Client: What chemical problem does this site pose?

Consultant: It is a mostly helical surface of a SWIM-type domain-containing protein from Porticoccus sp., where nonpolar side chains lie among glutamates, lysines and arginines. A binder has to cover the former without stranding the latter. Every structure and outcome here is computed, with no experimental measurement behind it.

Client: The target sequence is: MRVVLSIQGSSDEPYEVVFEREGEVLIGSCTCRAAQFGQICKHRILLLSGDEIYLSGSDVVKVKEQLKALVEGSDLEVELGRISELSTMKTEVDRELKKCKKHMVELLNRDL

The starting antibody Fv is: VH: EVQLVESGGGLVQPGGSLRLSCAASGFTVSEVNMSWVRQAPGKGLEWVATIWGILGFTYYLDSVKGRFTISRDSSKNTLYLQMNSLRAEDTAVYYCAPFSLSGFGYWGQGTLVTVSS VL: DIQMTQSPSSLSASVGDRVTITCKASQNIDTRVAWYQQKPGKAPKTLIYLASTLYTGVPSRFSGSGSGTDFTLTISSLQPEDFATYFCLQYNPKTSTFGQGTKVEIK

Computed backbone of the complex, before any changes:
């Protein structure tokens, strides 16, 4: 299965992202400079995560369904699941940190 | 403050349907992994379903697969469990909970589903 | 599917006792184990995650250990508020499995 997406980034020319799947193996390429130099390419990760910023201007529902079908049962599904677990935990940690800072401010504002 | 309120439980006959709701506040349901966990009266805990990711990847306990559907509505900040073809063995208190690397960190109070003739 | 075999199913203990509860996984799950405490009519509360990490606000008398297939929850000195039912959980992004539970009762 092969999915080709044209996405508009910060440059004038759109990026091409190609996902290919054979059995359980899912691979992807991007024409952005980061991907061409072997660096972390946010376009591939955010598309597989379903970020709507990069999916605007197309049939978002159809594209999301294609991406979901591409990921399900693939070797990248596990890693996306781990990223999602960590993201949920980060939300919990950020909330607790905010509570601690708020309590610290309450203590600092006491009268002597 | 995190708050989870389950609703939609009740008495239903075998073969019937119910939709459970979990209204969340203090976080955005679509930004976190969400699960349903159930507990039959006087019995242990049983994981039922999980939805994660913006694409909505779903996983189910084998005995409910094809009968139950987990879903969410971002505009209402609510998680759902559509339960069809209900059986006596589905009788339980149903809890919703976010799911993370720390497991199930917060739980609602639960809603009772009774499947009885 | 991964099975979690929890033992004992119940135990009687006195305040101050050391209590040990075990879970055995049907396959290697690394450290992906959490432990829960549940009192009658209440939702469960997290005690331990990732086999040995204490959840926020949990007293230090609770500890967890193990990796692979054999996991242990220990209460070093049982307190009156610790009489409850305890569950282990194996968890991953796709599926999760609870142990059958252990009821800790006053002797």

Numbering runs sequentially along each chain. H: and L: mark the heavy and light chains, and unprefixed residues are the target's.

The first round is H:I54->F + H:F99->Y. The isoleucine in CDR-H2 touches G50, and the phenylalanine in CDR-H3 rests on E85. Stronger or weaker binder?

Consultant: Much stronger, by prediction, so this becomes the incumbent. H:F54 reaches S49, L80, I83, S84 and S87, while H:Y99 adds a hydrogen bond to E85, as does the H:L101 backbone. Broader packing and better polar pairing may both help, but their shares are unknown.

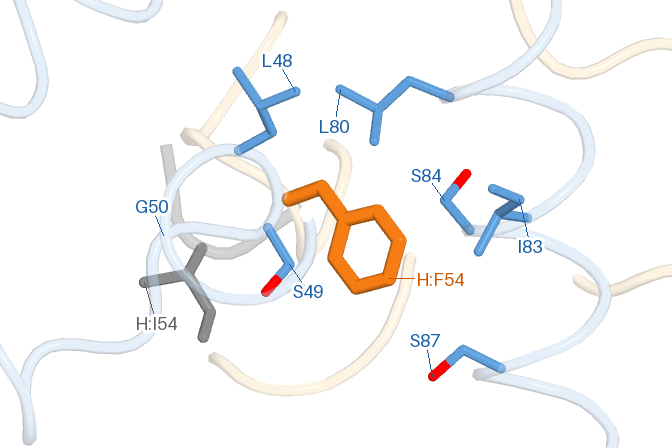
H:I54->F beside S49, L80, I83 and S84, with the old side chain gray, the new one orange and target residues blue. Only one of the repeated predictions is pictured each time, with dashes for its possible hydrogen bonds; the text counts only contacts that most of the models share.

Client: Next is H:N33->L + H:F54->I + H:L55->Y + L:P93->N. H:N33 hydrogen-bonds to S84 and T88, H:F54 holds those contacts, H:L55 meets L48 to G50 and L67, and L:P93 touches G81 and E85. Is recognition compromised?

Consultant: Yes, severely in the prediction. No reliable binding arrangement emerges, so the loss cannot be traced to any one replacement.

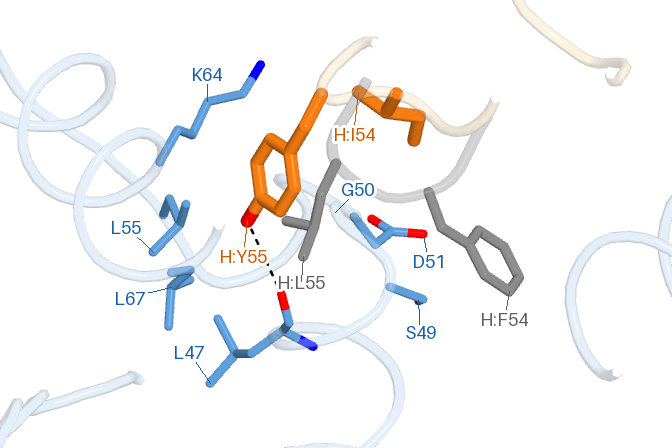
H:L55->Y and H:F54->I near S49, G50, K64 and L67.

Client: Take H:L55->I + H:F57->Y + H:Y59->L + H:L101->G. Besides that leucine's patch, these involve H:F57 on K68, V71 and E72, H:Y59 bonded to E77, and H:L101 on E85 and M89. True or false: affinity rises.

Consultant: False; predicted affinity falls sharply, and the model cannot place the antibody confidently. Losing a hydroxyl and a leucine side chain could be costly, but neither change is isolated.

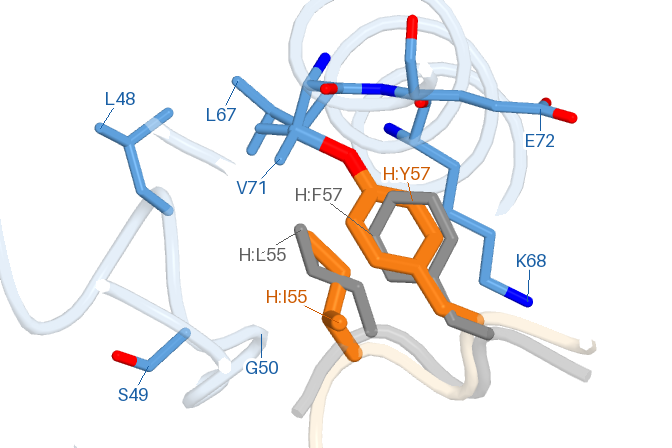
H:L55->I and H:F57->Y near L48, L67, K68, V71 and E72.

Client: If the binder carried only L:P93->H, replacing the CDR-L3 proline against G81 and E85, would binding strengthen?

Consultant: No, it is predicted to weaken. Histidine touches V78 and G81 but leaves E85, and H:F54 slips off L80, I83 and S84. Compact, rigid proline may seat the antibody better.

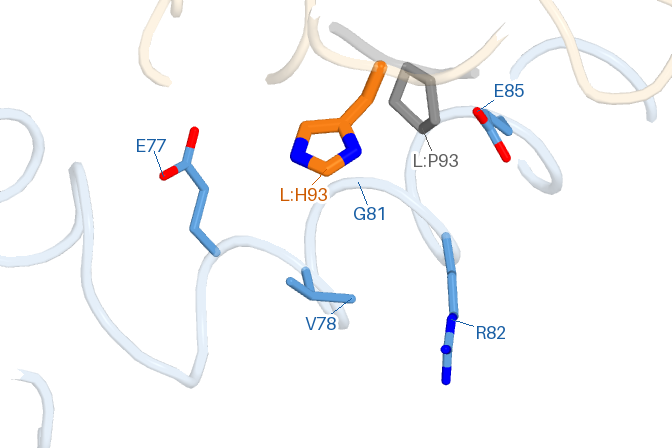
L:P93->H beside V78, G81 and E85.

Client: Verdict on H:L55->F + L:P93->Y, at the leucine on L48 to G50 and L67, and that same proline?

Consultant: Detrimental, as modelled. H:F55 adds K64 and K68, and L:Y93 meets E77, V78 and G81 with a backbone hydrogen bond to E85. However, H:F54 loses L80 and I83, so the larger rings may gain contacts at the expense of fit elsewhere.

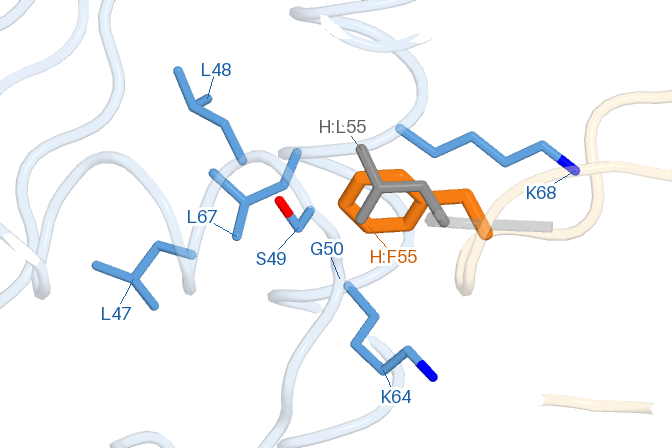
H:L55->F among L48, S49, K64, L67 and K68.

Client: Assess whether H:Y59->T + H:Y99->R damages binding. These tyrosines hydrogen-bond to E77 and E85, respectively.

Consultant: It does; predicted binding suffers badly. Arginine forms a salt bridge with E85, but threonine hardly reaches E77. An exposed charge pair may not repay the loss of two tyrosines' interactions, though either replacement could be responsible.

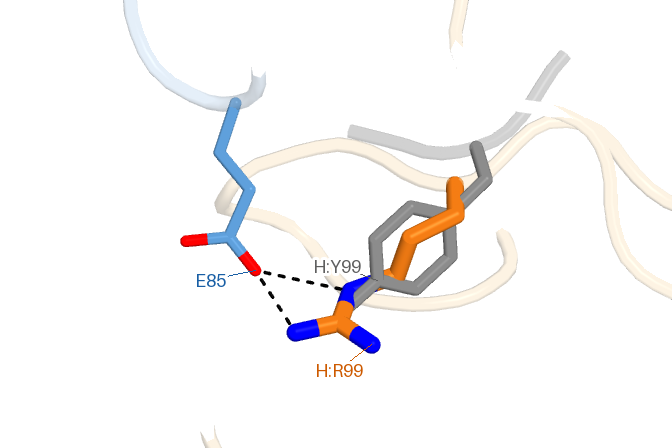
H:Y99->R beside E85.

Client: Now H:G26->T + H:W52->L + H:S102->F + H:Y106->N. The glycine grazes R95, the tryptophan covers L80 and G81, the serine bonds to E92, and the tyrosine rests on E92 and bonds to R95. Stronger or weaker?

Consultant: Stronger in the prediction, making this the incumbent. H:T26 hydrogen-bonds to R95, and H:F102 lies across M89, E92 and V93, while H:L52 and H:N106 make little contact. Covering that methionine and valine is a plausible benefit, though unproven among four replacements.

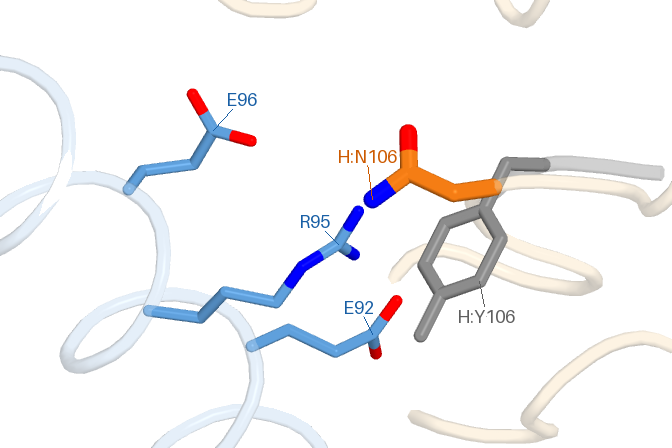
H:Y106->N near E92, R95 and E96.

Client: Does H:F27->H + H:L52->I + H:L55->I + H:Y99->I compromise recognition? H:F27 lies on T91 and R95, H:L52 skims G81 and S84, H:L55 meets L48, K64, L67 and K68, and H:Y99 bonds to E85.

Consultant: Yes, predicted recognition is far poorer. The antibody shifts, H:I55 moves to L80, and H:I99 gives up E85. H:H27 gains a hydrogen bond to E92, which apparently cannot offset the disruption.

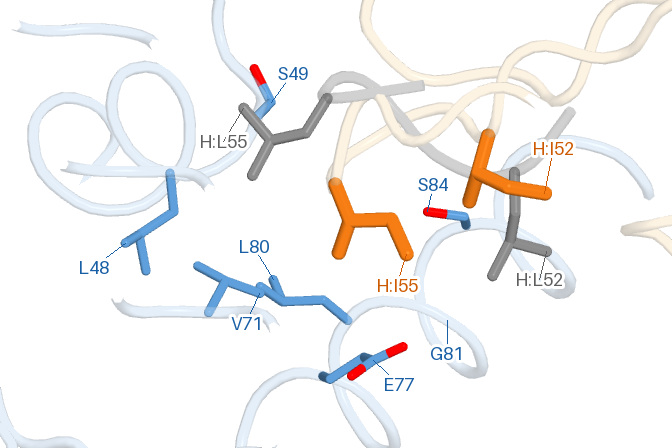
H:L55->I and H:L52->I near L48, V71, L80 and S84.

Client: True or false: H:G53->L, at a CDR-H2 glycine only just reaching S84, boosts affinity.

Consultant: True, computed affinity goes up, and this becomes the incumbent. Leucine packs against S84, and neighboring H:F54 returns to L80, I83 and S84. The added side chain probably fills a gap and helps orient the ring.

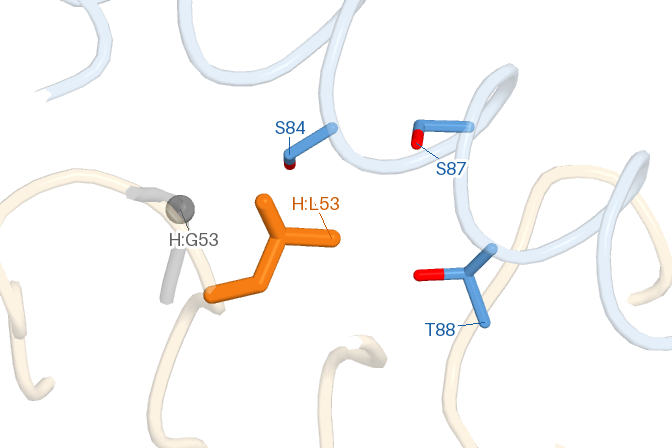
H:G53->L beside S84, S87 and T88.

Client: With H:N106->Y, where asparagine only brushes E92, would binding get stronger?

Consultant: No, it is expected to stay about the same, so the incumbent keeps asparagine. Tyrosine packs against E92 and R95, but covering these flexible, charged side chains seems to be worth little here.

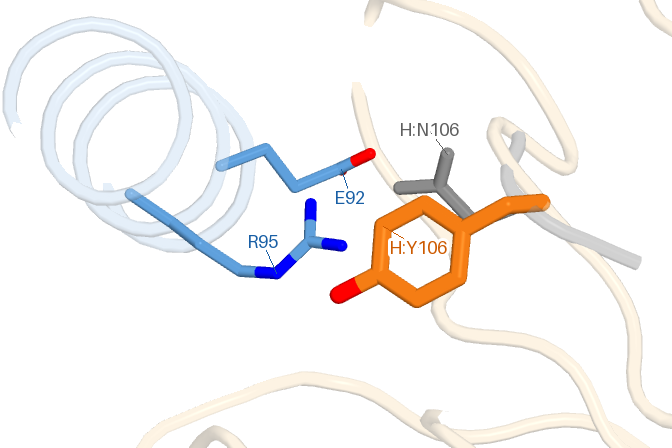
H:N106->Y beside E92 and R95.

Client: Verdict on H:S100->K + H:L101->H? The serine touches T88 and M89 and bonds to E92. The leucine touches M89, with its backbone bonded to that of E85.

Consultant: Detrimental, by prediction. Lysine makes a salt bridge with E92 and histidine meets L86 and M89, but the backbone bond disappears and H:F102 leaves E92 and V93. The loop probably no longer fits as closely.

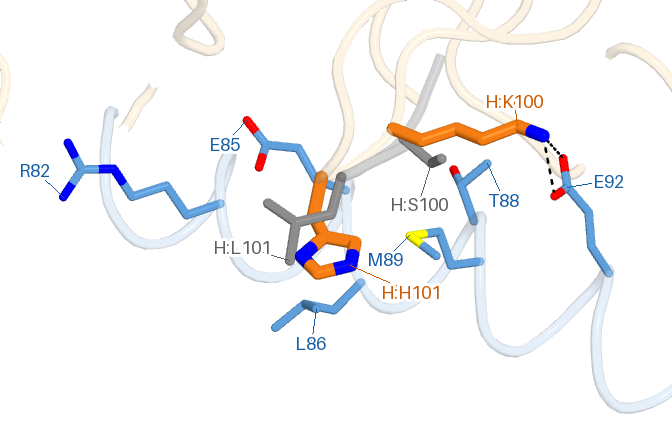
H:S100->K and H:L101->H near E85, L86, M89 and E92.

Client: Assess whether H:S100->Q alone, at that serine bonded to E92, damages binding.

Consultant: It does; modelled binding suffers greatly. Glutamine still touches T88 and M89 but loses the E92 bond. Again H:L101 loses its backbone bond and H:F102 leaves E92 and V93. Both longer side chains disturb the same neighbors, suggesting that serine's small size matters.

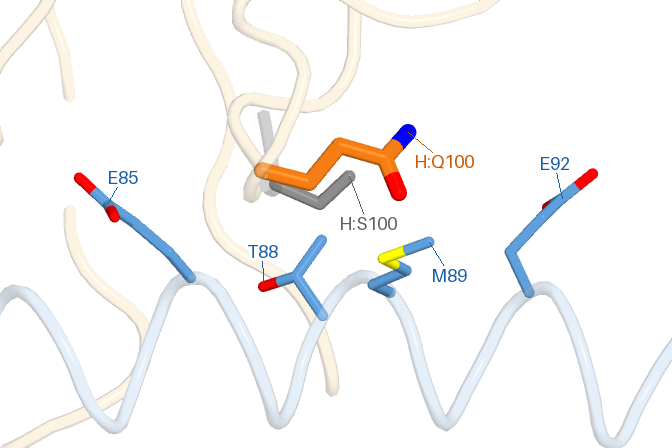
H:S100->Q among E85, T88, M89 and E92.

Client: Consider H:V32->Q + H:F54->K + H:F57->K + H:P98->K. The valine touches T88 and T91, H:F54 covers S49, L80, I83 and S84, H:F57 spans K68, V71 and E72, and the proline meets E92. Stronger or weaker?

Consultant: Far weaker, as predicted, with no dependable placement on the target. Nearby glutamates might seem to invite lysines, but stripping away this much nonpolar packing probably costs more than charge can return.

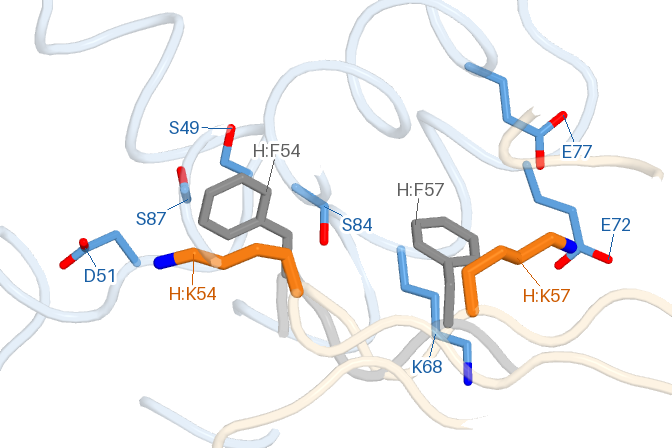
H:F54->K and H:F57->K near S49, K68, E72 and S84.

Client: Does H:L52->Y + H:F54->L + H:L55->M + H:Y59->F compromise recognition? In order, the old residues skim G81 and S84, cover the L80 and I83 patch, bridge L48 to V71, and bond to E77.

Consultant: Yes, predicted recognition declines. H:Y52 packs on G81 and S84, and H:M55 gains a backbone bond to S49, but H:L54 misses L80 and H:M55 misses V71. H:F59 lacks the hydroxyl for E77, and H:N33 loses a bond to S84. These losses may add up.

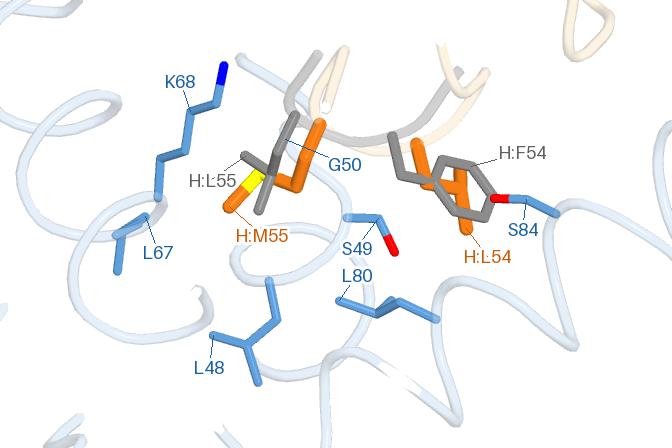
H:L55->M and H:F54->L near L48, S49, L67, L80 and S84.

Client: True or false: H:F27->N + H:V32->N boosts affinity. In CDR-H1, the phenylalanine covers T91, E92 and R95, and the valine touches T88 and T91.

Consultant: False; predicted affinity goes down. H:N27 makes no lasting contact, H:N32 keeps only T88, and H:S100 loses its E92 bond. Even these polar target residues have carbon surfaces that seem to favor nonpolar partners.

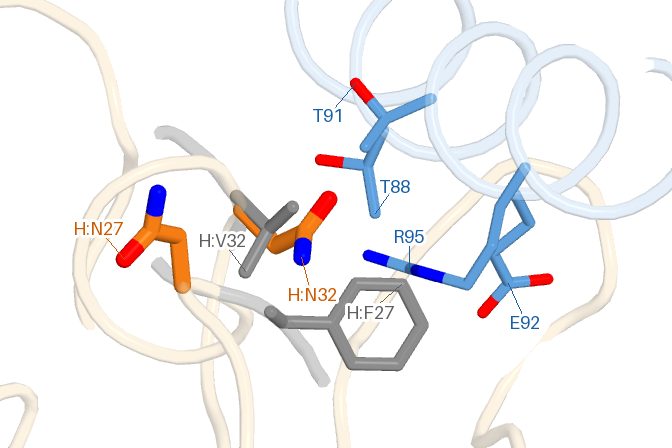
H:V32->N and H:F27->N near T88, T91, E92 and R95.

Client: Which design is best overall?

Consultant: The incumbent from the ninth round, carrying H:G26->T + H:W52->L + H:G53->L + H:I54->F + H:F99->Y + H:S102->F + H:Y106->N. It has a confidently modelled interface and is predicted to bind far better than the start.

Its sequence is: VH: EVQLVESGGGLVQPGGSLRLSCAASTFTVSEVNMSWVRQAPGKGLEWVATILLFLGFTYYLDSVKGRFTISRDSSKNTLYLQMNSLRAEDTAVYYCAPYSLFGFGNWGQGTLVTVSS VL: DIQMTQSPSSLSASVGDRVTITCKASQNIDTRVAWYQQKPGKAPKTLIYLASTLYTGVPSRFSGSGSGTDFTLTISSLQPEDFATYFCLQYNPKTSTFGQGTKVEIK

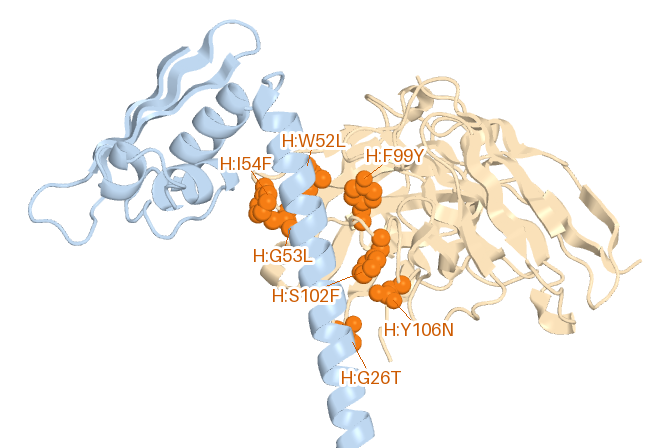
The final complex, with the target pale blue, the binder pale orange and side chains that differ from the start as orange spheres.

Client: What does this target want from a binder?

Consultant: The predictions favor nonpolar packing in CDR-H2: H:L53 against S84, H:F54 over L80 and I83, H:L55 between L48 and L67, and H:F57 over V71. Farther along, they favor H:L101 and H:F102 on M89, and H:F27 and H:V32 around T91. The preferred hydrogen bonds join H:N33 to S84, H:Y59 to E77, H:Y99 to E85 and a small H:S100 to E92. Salt bridges from L:R32 to E85 and L:K94 to E77 remain, though neither was varied.

Many of these preferences rest on combined replacements. The clearest single-position evidence favors filling the space at H:53, keeping serine at H:100 and proline at L:93, with either tested residue acceptable at H:106. The predictions discourage crowding CDR-H3, swapping packing residues for polar ones, and trading a fitted hydrogen bond for a salt bridge merely because a glutamate is near.